# Recognition of a Sphingorhabdus peptidoglycan endopeptidase by a nanobody

The target, a peptidoglycan endopeptidase from Sphingorhabdus: MQIRITPAVTRQQAKVAQTALDLLGVPFLLHGRSADAGLDCVGLAGLCLSAAGEDAAVPTDYRLRGQHSVRACAYFDERHFSRVSDGSVVAGDILLLEPGVRQIHLAVMTPKGAVHAHLGLGRVVATPLPLPWPTIAQWRLIGD

The starting nanobody, numbered sequentially like the target: EVQLVESGGGLVQAGGSLRLSCVASGIGASVNNMAWYRQPPGNERDWVATIWNGGTKYADSVKGRFTVSRDNAKNTLYLQMNSLEPEDTATYYCWDYLSAIWGQGTLVTVSS

Predicted complex (target, then binder):
């Protein structure tokens, strides 16, 4: 059966998902942190979380390289998120993926699929689920 | 600029087999990160199988019956479908994660 993206349950989850959809087409820029200049996957996640009221200073890209799924997990685990492991997908969920050895990628779940900053296409896109890469972790914002 | 063309669909009896092909062409075309989807009549498009550099994934409904593979020299993605059931009747599409495009689809009809 196809993985279903459940609509957001809370206003914050809906804001994360809607912000991701609003950023579709924004150019890719390594270390990019704004819609005007461009975004990478970390910048995309950071903007979505900031728009939902999370004051997230997202780590620089070099802090997430190498053996750094542990660091990304620590970042989210230290914040107001719960880990998702039951196979469900809700709009606003954040996925941490491993596209290659010692590489990580972040995506935001929305009703249009996984929104992520796509290096090869040079912009933020929505990709239908499932993504090809292994999922390291999935988080859901704990809302009001 | 990248184009995907599926072929190999047709009418088959339940329990039979078919092999679908998806040829990628155009500048920058590759079959490195690809998926098969299907759309049963009157239904939404459902994921079937994914292939990427790290391996393959399958929907539970097709595990053990379908095999996704590729031939990089021919820029061709394959779906080997065995032990076909009437519920496998659908239009089958290939999807390219890298170029974000769909093929035009090929119809598979499984009769009882």
């Amino acid at each position: 059966m196809q993985i279903r993206i459940t609509p957001a349950v809370t206003r914050q989850q809906a804001k994360v998902a809607q912000t991701a959809l609003d950023l579709l087409g924004v150019p890719f820029l390594l270390h990019g942190r704004s819609a005007d200049a461009g975004l990478d996957c970390v910048g995309l996640a950071g903007l979505c979380l900031s728009a939902a009221g999370e004051d997230a200073a997202v780590p620089t890209d070099y802090r997430l390289r190498g053996q750094h799924s542990v660091r990304a997990c620590a970042y989210f685990d230290e914040r107001h998120f719960s880990r998702v492991s039951d196979g469900s997908v809700v709009a606003g969920d954040i996925l941490l993926l491993e596209p290659g050895v010692r590489q990580i990628h972040l995506a935001v779940m929305t009703p249009k699929g996984a929104v992520h900053a796509h290096l090869g296409l040079g912009r933020v896109v929505a990709t239908p689920l499932p993504l090809p890469w292994p999922t390291i972790a999935q988080w859901r914002l704990i809302g009001d | 600029e990248v184009q995907l063309v599926e072929s190999g669909g047709g009418l088959v009896q339940a329990g039979g087999s078919l092999r679908l092909s998806c040829v990628a062409s155009g500048i920058g075309a590759s079959v490195n990160n690809m998926a098969w989807y299907r759309q049963p009549p009157g239904n939404e498009r459902d994921w079937v199988a994914t292939i990427w550099n790290g391996g393959t994934k399958y929907a539970d409904s097709v595990k053990g019956r379908f095999t996704v593979s590729r031939d990089n020299a021919k820029n061709t993605l394959y779906l080997q479908m065995n032990s076909l059931e009437p519920e496998d009747t659908a239009t089958y599409y290939c999807w390219d994660y890298l170029s974000a495009i769909w093929g035009q689809g090929t119809l598979v009809t499984v009769s009882s």

All structures and changes in binding were predicted by computation, and none was confirmed by measurement.

## The CDR2 and CDR3 loops

Following Thr50→Ser in the binder's CDR2, predicted binding to the target was reduced. The mutation kept a hydroxyl and removed a methyl group. Neither the starting design nor the variant could be placed reliably on the target, so no contact accounted for the difference. The starting design remained the incumbent, the best design so far.

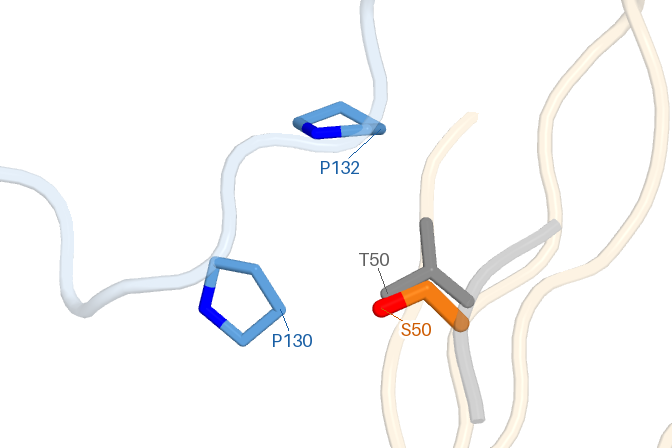
Thr50→Ser near target Pro130 and Pro132, with the old side chain in gray, the new one in orange and the target's residues in blue. Throughout, dashed lines are the polar contacts of just the one model drawn; the text counts only contacts that most of the models share.

In this model, Tyr97→Val in CDR3 appeared to leave the binder worse at binding the target. A large aromatic side chain gave way to a short, branched one, offering less surface to bury. With the binding mode still unresolved, that loss could not be tied to any target residue.

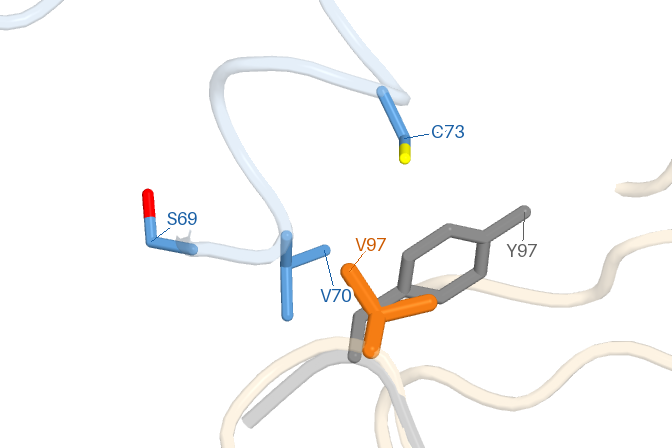
Tyr97→Val, with the old binder laid onto the new pose and target Ser69, Val70 and Cys73 drawn.

As long as Lys57→Arg + Tyr97→Phe was included, the binder was expected to underperform the incumbent. Both mutations were conservative, preserving a positive charge in CDR2 and an aromatic ring in CDR3. No dependable pose emerged, and their separate effects could not be distinguished.

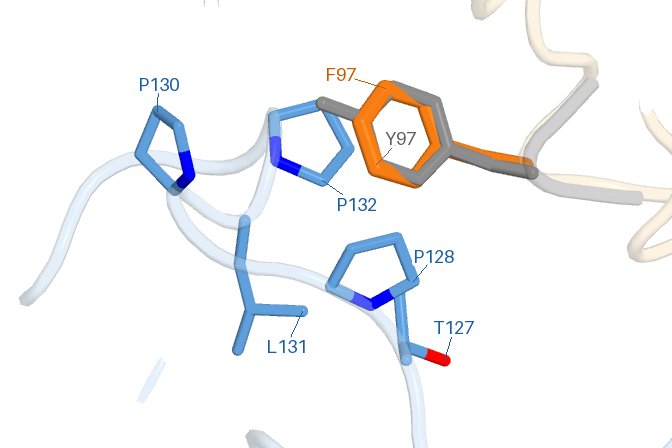
Tyr97→Phe beside target Thr127, Pro128, Pro130, Leu131 and Pro132.

The computed effect of Lys57→Gln + Trp95→Met on binding was negative. This variant removed the charge at CDR2 position 57 and replaced a rigid indole in CDR3 with a flexible chain. Its placement was also uncertain, and either mutation could have been responsible.

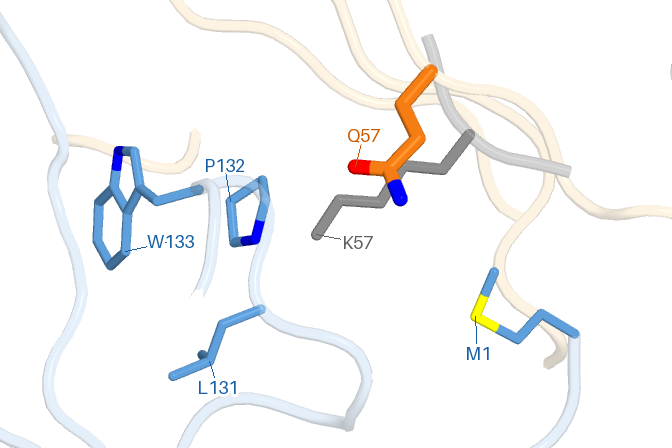
Lys57→Gln with target Met1, Leu131, Pro132 and Trp133.

Seemingly, the Trp95→Gln variant's predicted affinity was lower than the incumbent's. Here the tryptophan alone was changed, to a smaller, polar amide. The result suggested that its bulk or hydrophobicity was useful, although there were no trustworthy contacts to show how.

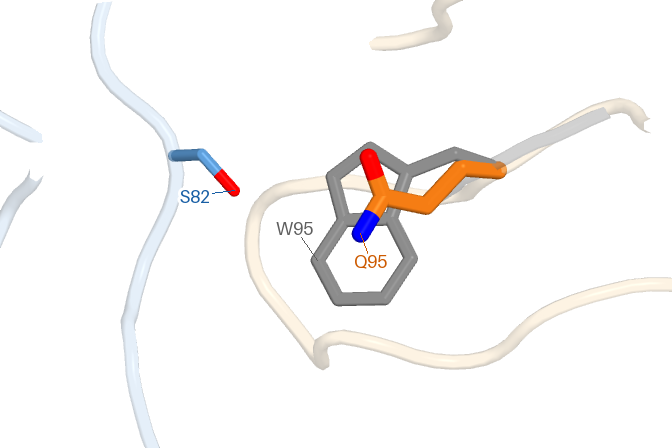
Trp95→Gln, with the old binder laid onto the new pose and target Ser82 drawn.

The Ala100→Asp variant was set against the incumbent, and its modelled binding was found to be inferior. A carboxylate replaced a methyl group in CDR3, but without a settled pose the cause remained open. None of the mutations up to this point was carried forward.

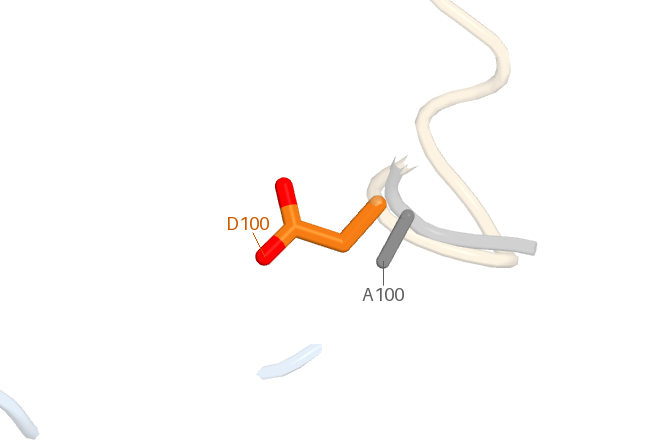
Ala100→Asp, with the old binder laid onto the new pose and no target residue close enough to draw.

## CDR3 from Trp95 to Ser99

Following Leu98→Gln, predicted binding was enhanced. Where the leucine-bearing binder had lacked a credible pose, this variant adopted one, with Gln98 just grazing target His118 and Leu121. Such light contact hardly explained the gain. One possibility was that a polar amide suited a partly exposed position better than leucine did, allowing neighbouring CDR3 residues to settle against the target. The variant became the incumbent.

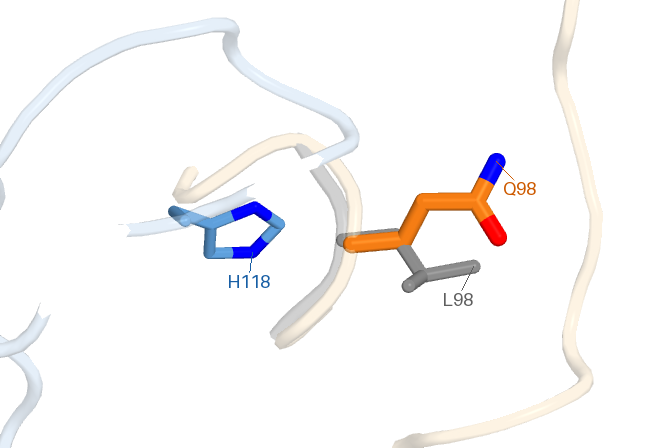
Leu98→Gln beside target His118.

In this model, Tyr97→His appeared to leave the binder far worse at binding the target. In the incumbent, Tyr97 lay against target Thr127 and Pro132 and donated a hydrogen bond to the backbone of Pro130, while its own main chain hydrogen-bonded to His118. With histidine, the pose was no longer reliable. Proline rings stack well on aromatic faces, and the smaller, more polar imidazole probably could not cover the same surface.

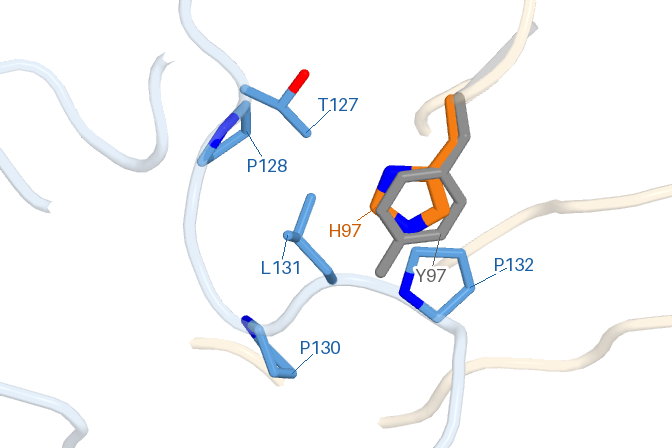
Tyr97→His, with the variant laid onto the earlier design's pose and target Thr127, Pro128, Pro130, Leu131 and Pro132 drawn.

As long as Trp95→His was included, the binder was expected to underperform the incumbent by a wide margin. Trp95 had rested on target Pro128, whereas the histidine variant had no well-defined position on the target. Together with the earlier glutamine and methionine variants, this suggested that the site needed the broad, flat face of an indole, and that a smaller aromatic ring was not enough.

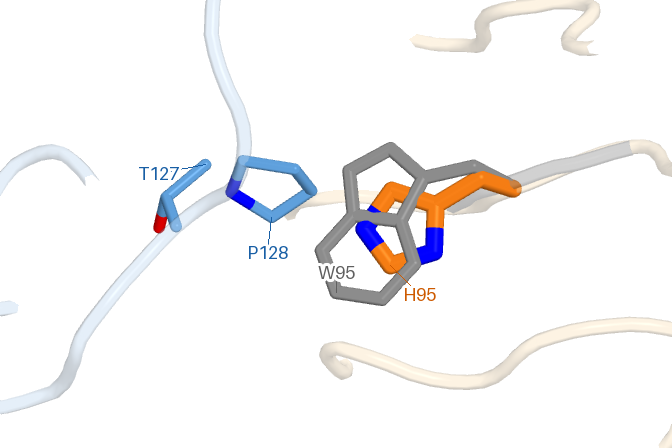
Trp95→His, with the variant laid onto the earlier design's pose and target Thr127 and Pro128 drawn.

The computed effect of Tyr97→Asp on binding was strongly negative. The ring that had covered target Thr127 and Pro132 was gone, and the pose again became uncertain. Aspartate is short and costly to strip of water, and its charged carboxylate cannot donate a hydrogen bond to a backbone carbonyl. It was presumably a poor match for this proline-rich loop, and Tyr97 was retained.

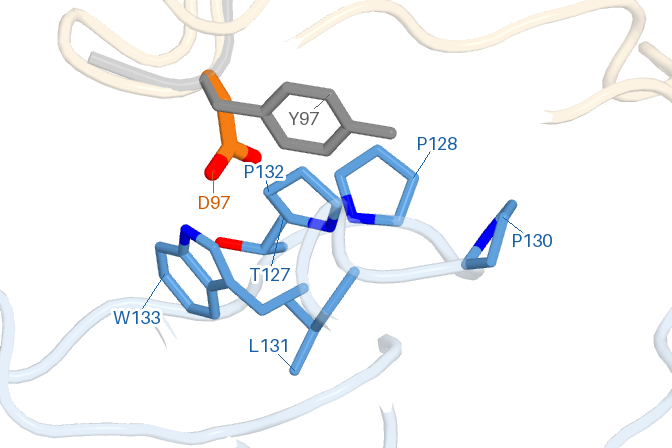
Tyr97→Asp, with the variant laid onto the earlier design's pose and target Thr127, Pro128, Pro130, Leu131, Pro132 and Trp133 drawn.

Seemingly, the Ser99→Asn variant's predicted affinity was about the same as the incumbent's. Ser99 only brushed Leu121, in a helix of the target, and Asn99 made similarly faint contact with Leu121 and Arg123. Exchanging one small polar group for another apparently buried little additional surface. The mutation was not adopted.

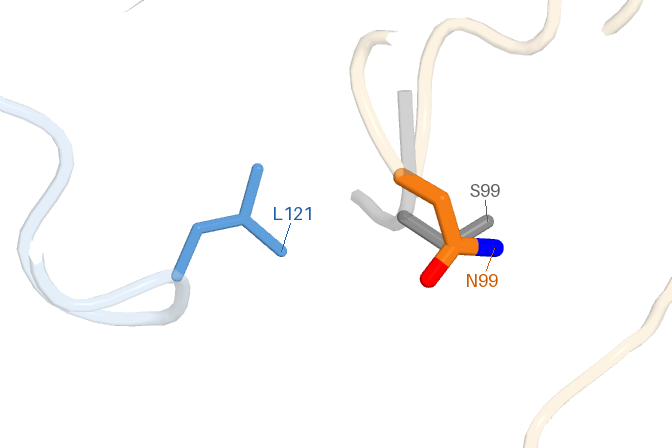
Ser99→Asn beside target Leu121.

## CDR2 and positions 99 and 100 of CDR3

The Gly55→Asn variant was set against the incumbent, and its modelled binding was found to be far superior. Neither residue at this CDR2 position made lasting contact with the target, and binder Tyr97 even lost its hydrogen bond to the backbone of target Pro130. The contacts therefore did not explain the gain. Asparagine tolerates many of the turn conformations open to glycine while being less flexible, so it may have steadied the loop. This variant, which also carried Gln98, became the incumbent.

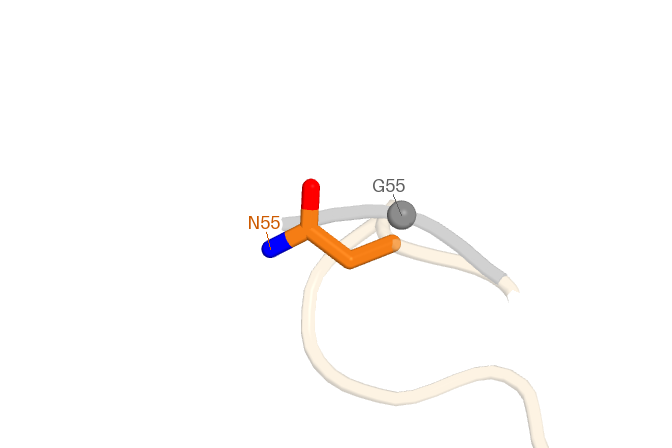
Gly55→Asn, with the old binder laid onto the new pose and no target residue close enough to draw.

Following Trp52→Leu + Ser99→Trp, predicted binding was enhanced. In CDR2, Trp52 had pressed against target Pro132 and Trp133, and the smaller leucine kept only the contact with Pro132. In CDR3, Ser99 had skimmed Leu121 and Arg123, whereas Trp99 packed against Leu121. A large nonpolar face could plausibly bury that leucine in a way that serine and asparagine could not. Neither mutation was tested alone, however, so the gain belonged to the pair, and both entered the incumbent.

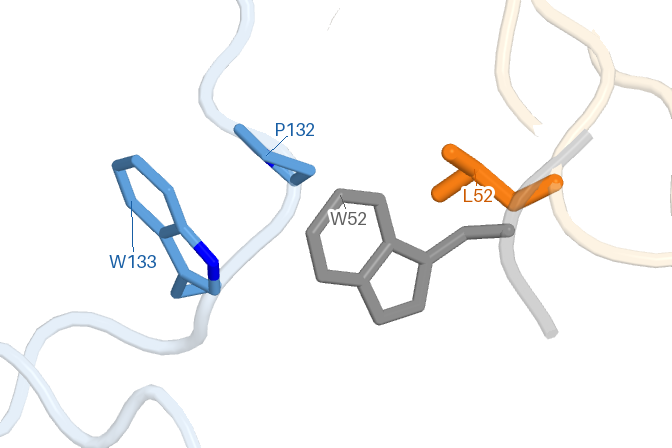
Trp52→Leu beside target Pro132 and Trp133.

In this model, Ala100→Ser appeared to leave the binder far worse at binding the target. Ala100 had sat against Val125, in a strand of the target. In the variant the pose shifted, and Ser100 instead met target Lys112, packing against it and forming a hydrogen bond through its own main chain. Binder Asn33 and Leu52 moved onto target Leu121, and binder Glu44 reached target Ile3.

These new contacts came at a price. Binder Tyr37 lost its hydrogen bond to the backbone of target Leu129, binder Trp47 left target Met1, and Leu52 left Pro132. The added hydroxyl was probably unwelcome against valine, and the alternative arrangement did not make up for what was lost. Alanine was kept.

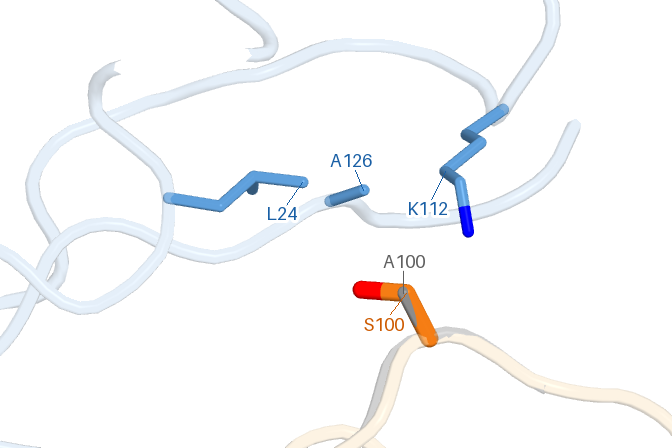
Ala100→Ser, with the old binder laid onto the new pose and target Leu24, Lys112 and Ala126 drawn.

As long as Leu52→Gln + Ala100→Lys was included, the binder was expected to fall far short of the incumbent. Leu52 and Ala100 had made nonpolar contacts with target Pro132 and Val125, respectively, and with polar replacements at both sites no convincing pose remained. The loss could not be assigned to either mutation, though it agreed with the poor showing of aspartate and serine at position 100. The pair was discarded.

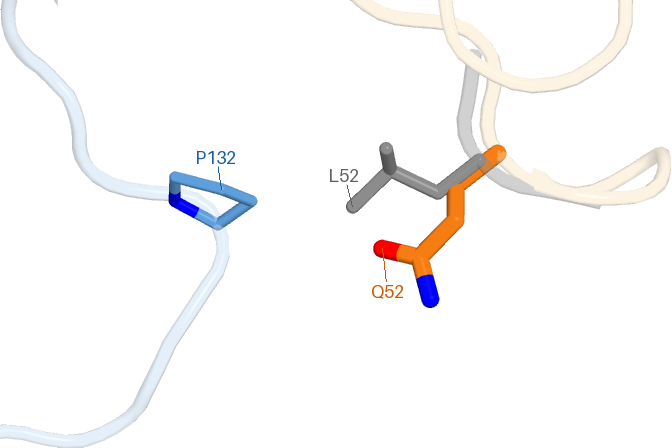
Leu52→Gln, with the variant laid onto the earlier design's pose and target Pro132 drawn.

## The assembled interface

The best design overall carried Trp52→Leu + Gly55→Asn + Leu98→Gln + Ser99→Trp. It was predicted to bind far better than the starting nanobody, with moderate confidence in the modelled interface.

Its sequence: EVQLVESGGGLVQAGGSLRLSCVASGIGASVNNMAWYRQPPGNERDWVATILNGNTKYADSVKGRFTVSRDNAKNTLYLQMNSLEPEDTATYYCWDYQWAIWGQGTLVTVSS

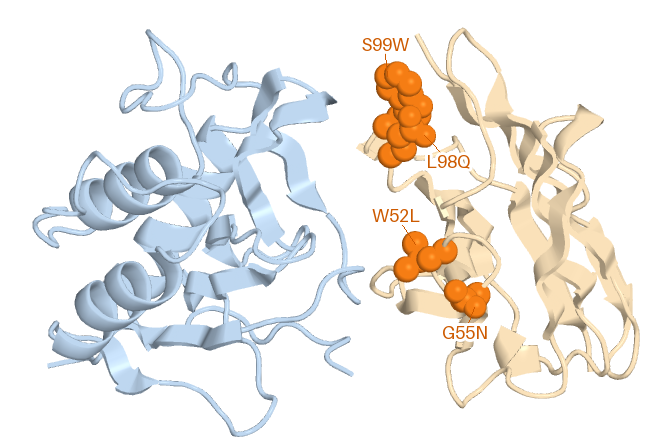
The whole final complex, with the target in pale blue, the binder in pale orange and the side chains that differ from the start as orange spheres.

The predictions favored a largely aromatic and nonpolar binder surface laid along the target from Leu121 to Pro132. In CDR3, Trp95 covered target Thr127 and Pro128, and Tyr97 covered Thr127 and Pro132. The framework extended this surface. Binder Tyr37 packed against Pro128 and Leu129 and hydrogen-bonded to the Leu129 backbone, Trp47 met Met1, Ile3 and Pro130, and Trp102 lay on Pro128. These framework residues were never mutated, so their importance was inferred from contacts alone.

Elsewhere, the predictions favored a small, nonpolar alanine at binder position 100 against target Val125 and, as a pair, Leu52 against Pro132 and Trp99 against Leu121. They also favored glutamine at 98 and asparagine at 55, although neither made substantial contact with the target. The changes to avoid were smaller or more polar replacements for Trp95 and Tyr97, and polar or charged side chains at position 100.